# Designing a minibinder for a Steinernema autophagy-related protein

The binder covers a patch of this Steinernema autophagy-related protein where an exposed strand runs between helices and loops. The surface mixes hydrophobic side chains with polar ones, including many lysines and arginines. All structures and binding effects here are computed rather than measured, and they may be mistaken.

Target sequence: MSSFTPFKKLHSLEKRKSLHEELTRNCPDSFPVICEKSSSSTMPHLVKPRFVVKGKLTVGNFIRHVRARLALTEEETIFVFVKNTIPQMTTTIGELYYKHAEEDGFLYMTYQEESVYGN

Starting binder, 70 residues: MKLEPLTEEDKKELEKLLEEFDLIGGGNVLVGPIKLKNGKRVIIPFDDPNDKEDMKAEEIIEYYEKRLKQ

Computed backbone of the complex, before any changes:
Amino acid sequence: MSSFTPFKKLHSLEKRKSLHEELTRNCPDSFPVICEKSSSSTMPHLVKPRFVVKGKLTVGNFIRHVRARLALTEEETIFVFVKNTIPQMTTTIGELYYKHAEEDGFLYMTYQEESVYGN
Amino acid sequence: MKLEPLTEEDKKELEKLLEEFDLIGGGNVLVGPIKLKNGKRVIIPFDDPNDKEDMKAEEIIEYYEKRLKQ
Repeated sequence: MSSFTPFKKLHSLEKRKSLHEELTRNCPDSFPVICEKSSSSTMPHLVKPRFVVKGKLTVGNFIRHVRARLALTEEETIFVFVKNTIPQMTTTIGELYYKHAEEDGFLYMTYQEESVYGN
Repeated sequence: MKLEPLTEEDKKELEKLLEEFDLIGGGNVLVGPIKLKNGKRVIIPFDDPNDKEDMKAEEIIEYYEKRLKQ
């Protein structure tokens, strides 16, 4: 099937900065977000893990969109991480962006399944 | 403040960019190179109260161009 390439390996730092500038020019009130599978997760990769997300959208609402794209059943749970922490569901994407956006202008998130490794 | 027409290059640039990125909640986005007297460009935001997902570049462009005619 298709192979997966992390966004930072797909594009150089210079290219990522250029994409950020184009996105902010063309999509005001929205912020670029990269949401990729955690390397330790066995979940499927998102077909398109790159998003432009309205800043007022909450993390909880964003996760709903990710779940839909992964075709998860209602019994399947994912966790989303930013800088190794789980953000509150009521935090907005805009708040996360200002707090955690990287030098290239992108907010990075990872997702993984609910851990069953408590043994 | 006066909206300016999107050039064909602007439209192609937007379409190409959104081929790589999914737009979530961004149906409330308006793109326009509106030049102020000081040379600064501004983008006029559009809010869609329905917060619909997956708005395509074509839909954004169509909305912007309708606003130009008003």

Each step makes substitutions in the binder's parent sequence, the best design so far, and is compared with that parent.

## Step 1

Do E13→P and L17→R weaken the interaction with the target?

Yes, they are predicted to weaken it. Both sit in the binder's first helix, which proline could disrupt. Neither parent nor variant docks reliably, so contacts cannot explain the result.

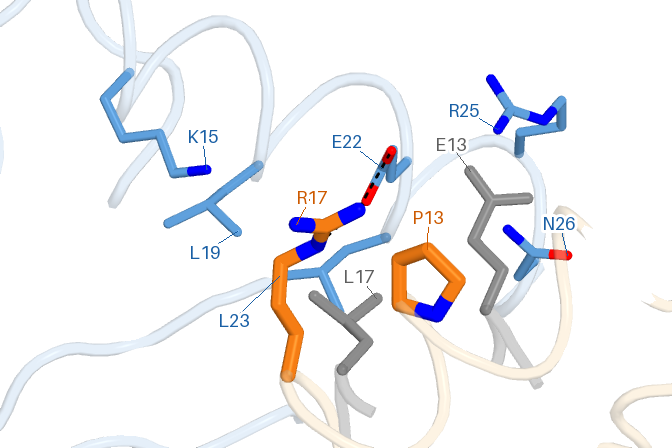
Binder substitutions L17→R and E13→P, with old side chains in gray, new ones in orange, and target residues including E22, L23 and N26 in blue. Dashes in these pictures mark polar contacts in a single prediction; a bond that most other predictions lack is treated as absent in the text.

## Step 2

Can you tell whether L14→G damages the interface?

Yes, predicted binding suffers. Glycine removes a hydrophobic side chain from the first helix and may loosen it, although neither design has a dependable placement in which to check contacts.

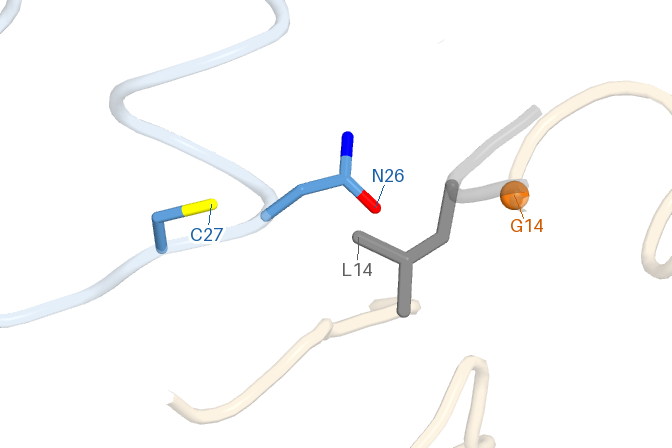
Binder substitution L14→G with target N26 and C27.

## Step 3

Do G25→P, D51→L and K52→Y leave affinity intact?

No, predicted affinity drops. These loop substitutions restrict the backbone and remove two charges. The binder's position remains uncertain, and so does the cause.

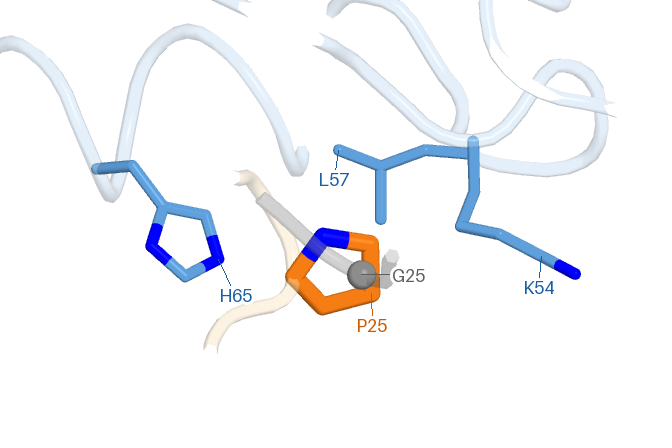
Binder substitution G25→P with target K54, L57 and H65.

## Step 4

Do L23→A and R41→Y weaken the interaction?

Yes, the modelled interaction is weaker, and the starting design remains the parent sequence. The substitutions lie in the binder's first and third strands, with no trustworthy contacts to explain their effect.

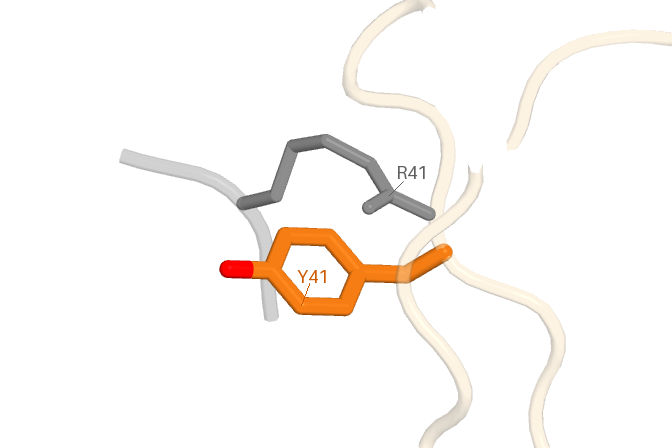
Binder substitution R41→Y, with the parent overlaid on the variant's pose and no target residue near enough to draw.

## Step 5

Would you expect D22→I, G27→E and K52→Y to damage the interface?

No, predicted binding benefits greatly, and this variant becomes the parent sequence. The binder now adopts a well-defined position. In its first strand, I22 rests against target K48, F51 and R69 and forms backbone hydrogen bonds with target R50 and V52, pairing strand with strand.

Isoleucine favors strands and plausibly suits the aromatic ring and the hydrocarbon stems of those basic side chains. The binder's new loop residues, E27 and Y52, make no persistent target contact, but this step alone cannot divide the credit.

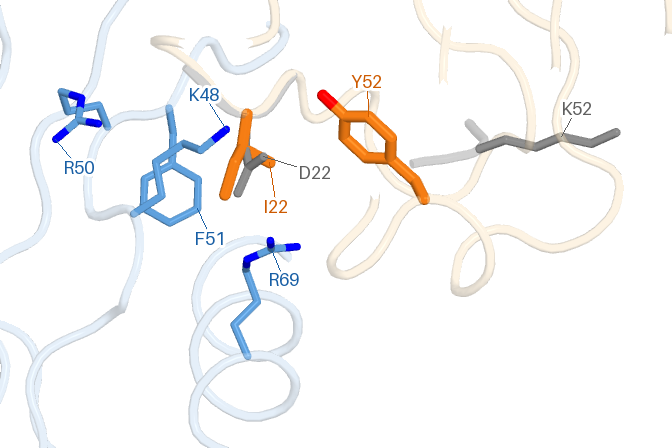
Binder substitutions D22→I and K52→Y with target K48, R50, F51 and R69.

## Step 6

Is affinity preserved after E20→F, I22→L and I24→A?

No, predicted affinity falls sharply, and reliable docking is lost. In the parent's first helix, E20 forms a salt bridge with target R50 and a hydrogen bond with target H11. Binder I24 continues the strand pairing and nestles against target F51, V53, F62 and H65. Phenylalanine cannot replace those polar bonds, alanine offers little packing, and leucine reshapes position 22. Any of these could contribute.

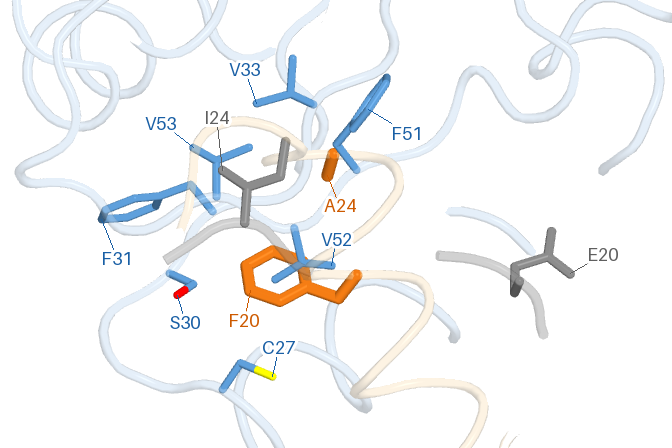
Binder substitutions E20→F and I24→A overlaid on the parent's pose, with target residues including F51, V52 and V53.

## Step 7

Do E13→S, E20→Q and G26→V weaken the interaction?

Yes, the prediction is much weaker, with no settled binding position. In the parent, E13 hydrogen-bonds to target N26, and the backbone of loop residue G26 bonds to target H65. Glutamine at binder position 20 keeps glutamate's size but cannot form the salt bridge with target R50, a plausible cost that the other substitutions may compound.

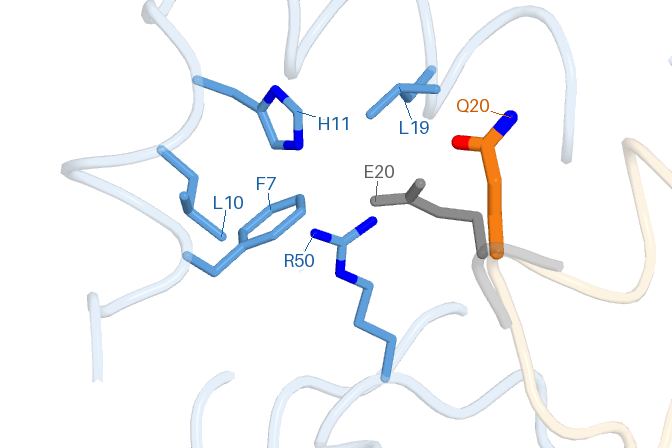
Binder substitution E20→Q with target F7, L10, H11, L19 and R50.

## Step 8

Can you tell whether I22→D damages the interface?

Yes, predicted binding suffers badly, and the binder no longer docks convincingly. This reversal isolates position 22, showing that binder E27 and Y52 cannot sustain the earlier gain alone. Although target K48 and R69 are positive, the site around target F51 appears to favor a hydrophobic strand residue over an acid.

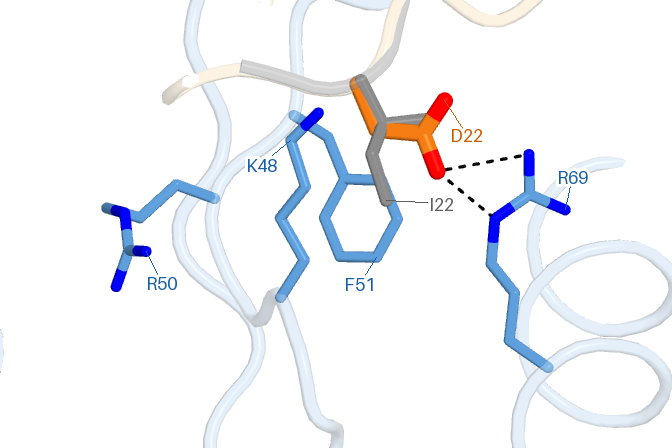
Binder substitution I22→D with target K48, R50, F51 and R69.

## Step 9

Do L18→A, E19→Q and I22→V leave affinity intact?

No, computed affinity drops steeply, and the placement becomes unreliable. The parent's helix residues L18 and E19 bond to target K48 through their backbones, which the replacements could in principle still do. Valine is one carbon smaller than isoleucine and may pack less fully against target F51, though its effect is not isolated.

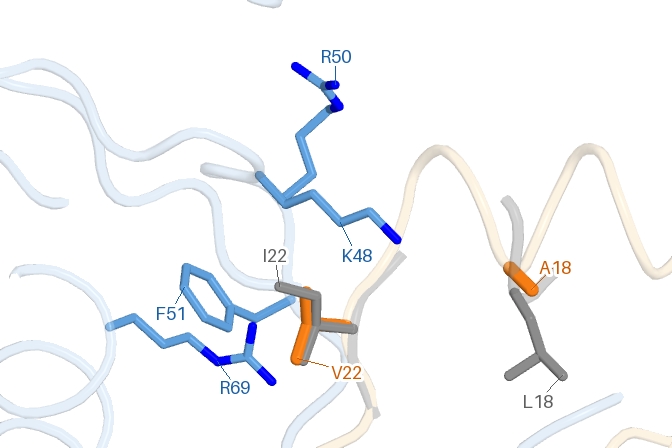
Binder substitutions I22→V and L18→A with target K48, R50, F51 and R69.

## Step 10

Do L18→I, L23→Y and E27→Q weaken the interaction?

Yes, the modelled interaction weakens. Binder Y23 keeps leucine's contact with target V52 and also reaches target C27, while binder Q27 only grazes target N61 and R64. However, binder position 18 loses its backbone bond to target K48. Binder E13, K16 and I24 also lose contact with target N26, E22 and V53, respectively, suggesting a shift that outweighs the added packing.

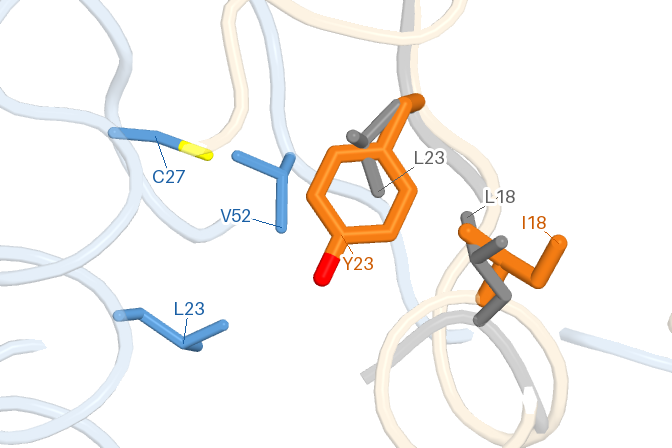
Binder substitutions L23→Y and L18→I with target L23, C27 and V52.

## Step 11

Would you expect G26→E to damage the interface?

No, predicted binding benefits, and E26 joins the parent sequence. This loop position trades a backbone hydrogen bond to target H65 for packing against target K56. An acid plausibly suits that basic neighborhood, although no salt bridge appears. Elsewhere, binder K35 gains packing against target N26, and binder E53 gains a backbone hydrogen bond with target R69.

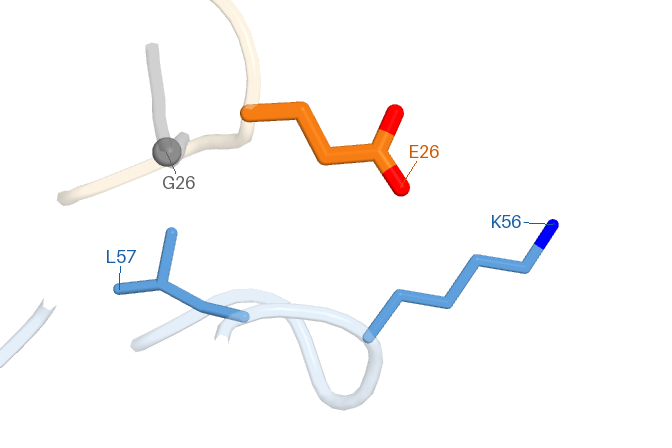
Binder substitution G26→E with target K56 and L57.

## Step 12

Is affinity unchanged by N28→G and P33→T?

No, predicted affinity increases, and both substitutions are carried forward. Binder position 28 gives up a faint contact with target H65. In the second strand, T33 brushes target N26 as proline does, but no longer target K54.

The gains lie nearby: binder E26 now meets target K54, and binder E27 packs against and hydrogen-bonds to target N61, while the new K35 and E53 contacts from step 11 disappear. Greater backbone freedom from either substitution may let the loop settle better.

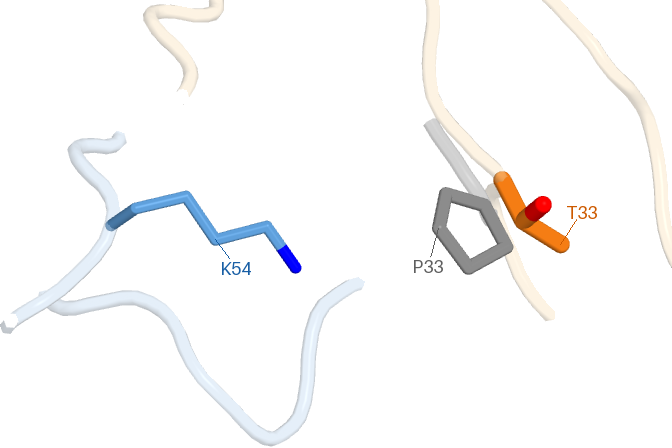
Binder substitution P33→T with target K54.

## Step 13

Do E20→D, G32→Y and I34→V weaken the interaction?

Yes, they are predicted to weaken it. Binder D20 keeps the backbone bond to target R50 but loses the salt bridge, the packing and the hydrogen bond to target H11, probably because aspartate is too short. In the second strand, V34 retains contact with target N26, and Y32 reaches target C27, S30 and K54, which glycine does not. Those additions fail to rescue the combination.

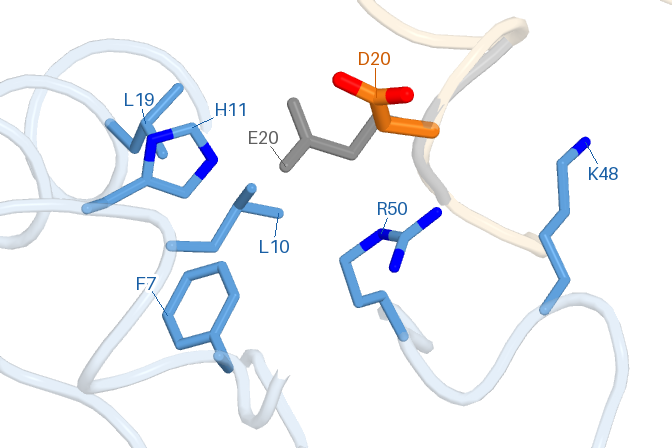
Binder substitution E20→D with target residues including H11, K48 and R50.

## Step 14

Can you tell whether G25→P, I34→V and D54→N damage the interface?

Yes, predicted binding suffers greatly. Local contacts explain little: binder P25 still skims target K54 and L57, V34 still meets target N26, and loop position 54 loses only a marginal contact with target R69. Elsewhere, binder F21, I24 and E26 lose packing against target F51, F62 and K56, respectively, though binder E53 gains a salt bridge with target R69. Proline may distort the adjoining strand and loop.

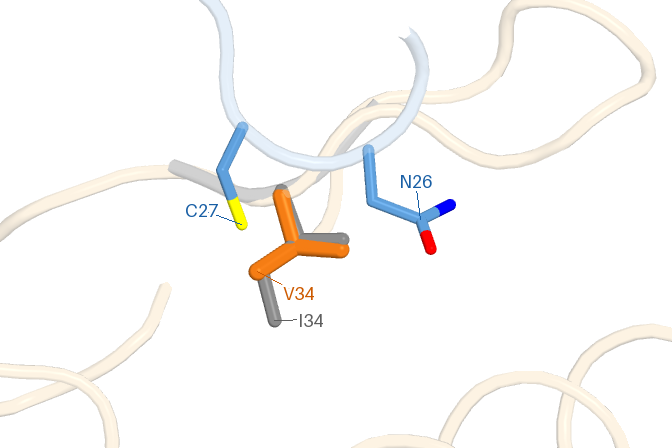
Binder substitution I34→V with target N26 and C27.

## Step 15

Do K16→R, L17→Y and E20→R leave affinity intact?

No, predicted affinity plunges, and no dependable complex emerges. In the parent's helix, K16 forms a salt bridge with target E22, and L17 lies against target N26. Larger residues may crowd these sites, while arginine at binder position 20 would face the like charge of target R50.

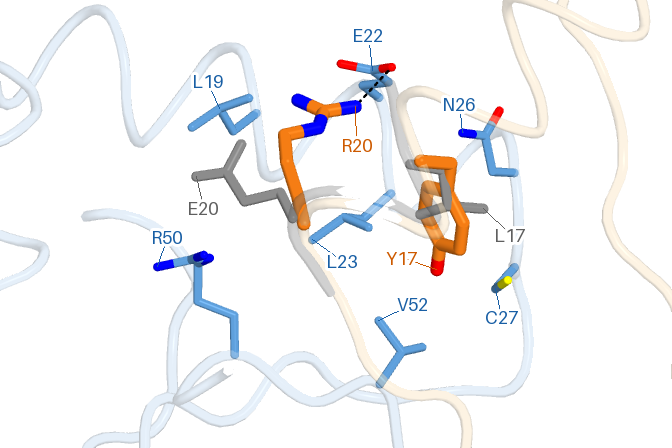
Binder substitutions E20→R and L17→Y with target residues including E22, N26 and R50.

## Step 16

Do E20→D and D51→L weaken the interaction?

Yes, the computed interaction is far weaker, and docking becomes uncertain. Shortening binder E20 again probably compromises its bonds to target H11 and R50. Binder D51 has no lasting target contact, but leucine might disturb its loop, which could explain why this variant fares worse than that of step 13.

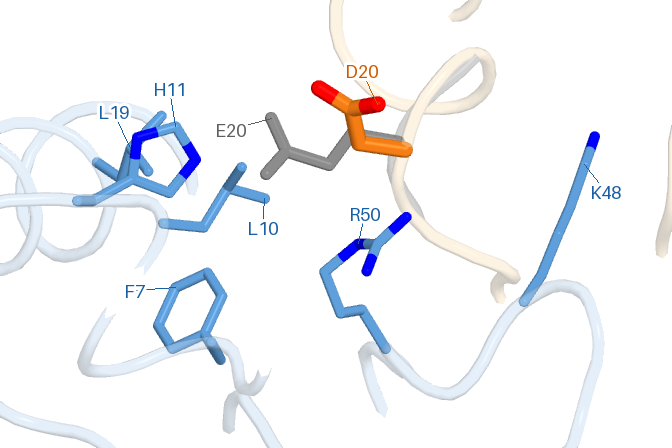
Binder substitution E20→D with target F7, L10, H11, L19, K48 and R50.

## Step 17

Would you expect L23→K, D47→E and P49→N to damage the interface?

Yes, predicted binding suffers severely, leaving no clear placement. In the parent, L23 covers target V52, loop residue D47 hydrogen-bonds to target H65 and forms a salt bridge with target R69, and P49 leans on target R64 and H65. A charge beside the valine or a reshaped loop could each be costly.

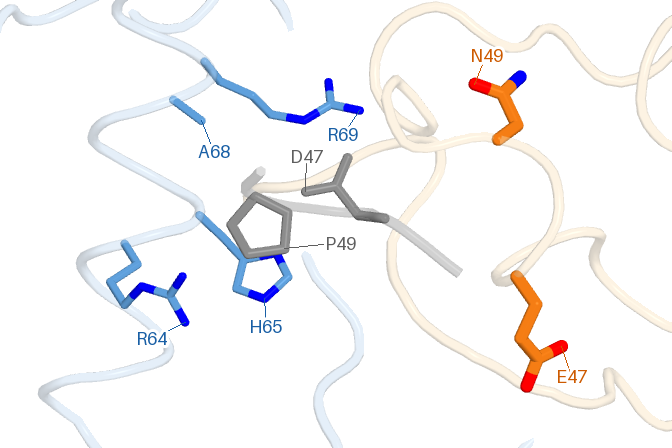
Binder substitutions D47→E and P49→N overlaid on the parent's pose, with target R64, H65, A68 and R69.

## The resulting design and what the target wants

The best design comes from step 12. It carries D22→I, G26→E, G27→E, N28→G, P33→T and K52→Y, and is predicted to bind far better than the start, with a confidently modelled interface.

Final sequence: MKLEPLTEEDKKELEKLLEEFILIGEEGVLVGTIKLKNGKRVIIPFDDPNDYEDMKAEEIIEYYEKRLKQ

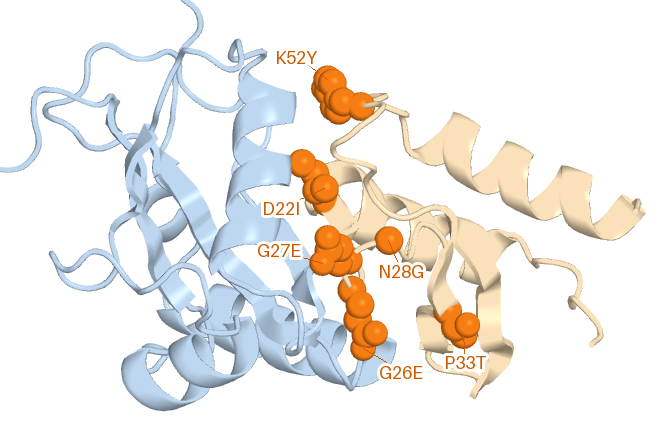
The whole final complex, with the target in pale blue, the binder in pale orange, and side chains that differ from the start as orange spheres.

The predictions favor a binder strand that pairs with the target backbone from R50 to K54, with hydrophobic side chains at binder positions 21 to 24. I22 has the most direct support, while F21 and I24 also pack around target F51, and L23 covers target V52.

Around this core, they favor well-placed acids: binder E20 reaching target H11 and R50, E26 beside target K54 and K56, E27 at target N61, and D47 at target H65 and R69. Of these, only E26 is tested alone. The binder's first helix and second strand add contacts around target N26.

The predictions disfavor aspartate at binder position 22. With less certainty, because the substitutions come in groups, they also disfavor trimming the strand's hydrophobic side chains, shortening E20 or changing its charge, placing proline at position 25, and altering D47 and P49.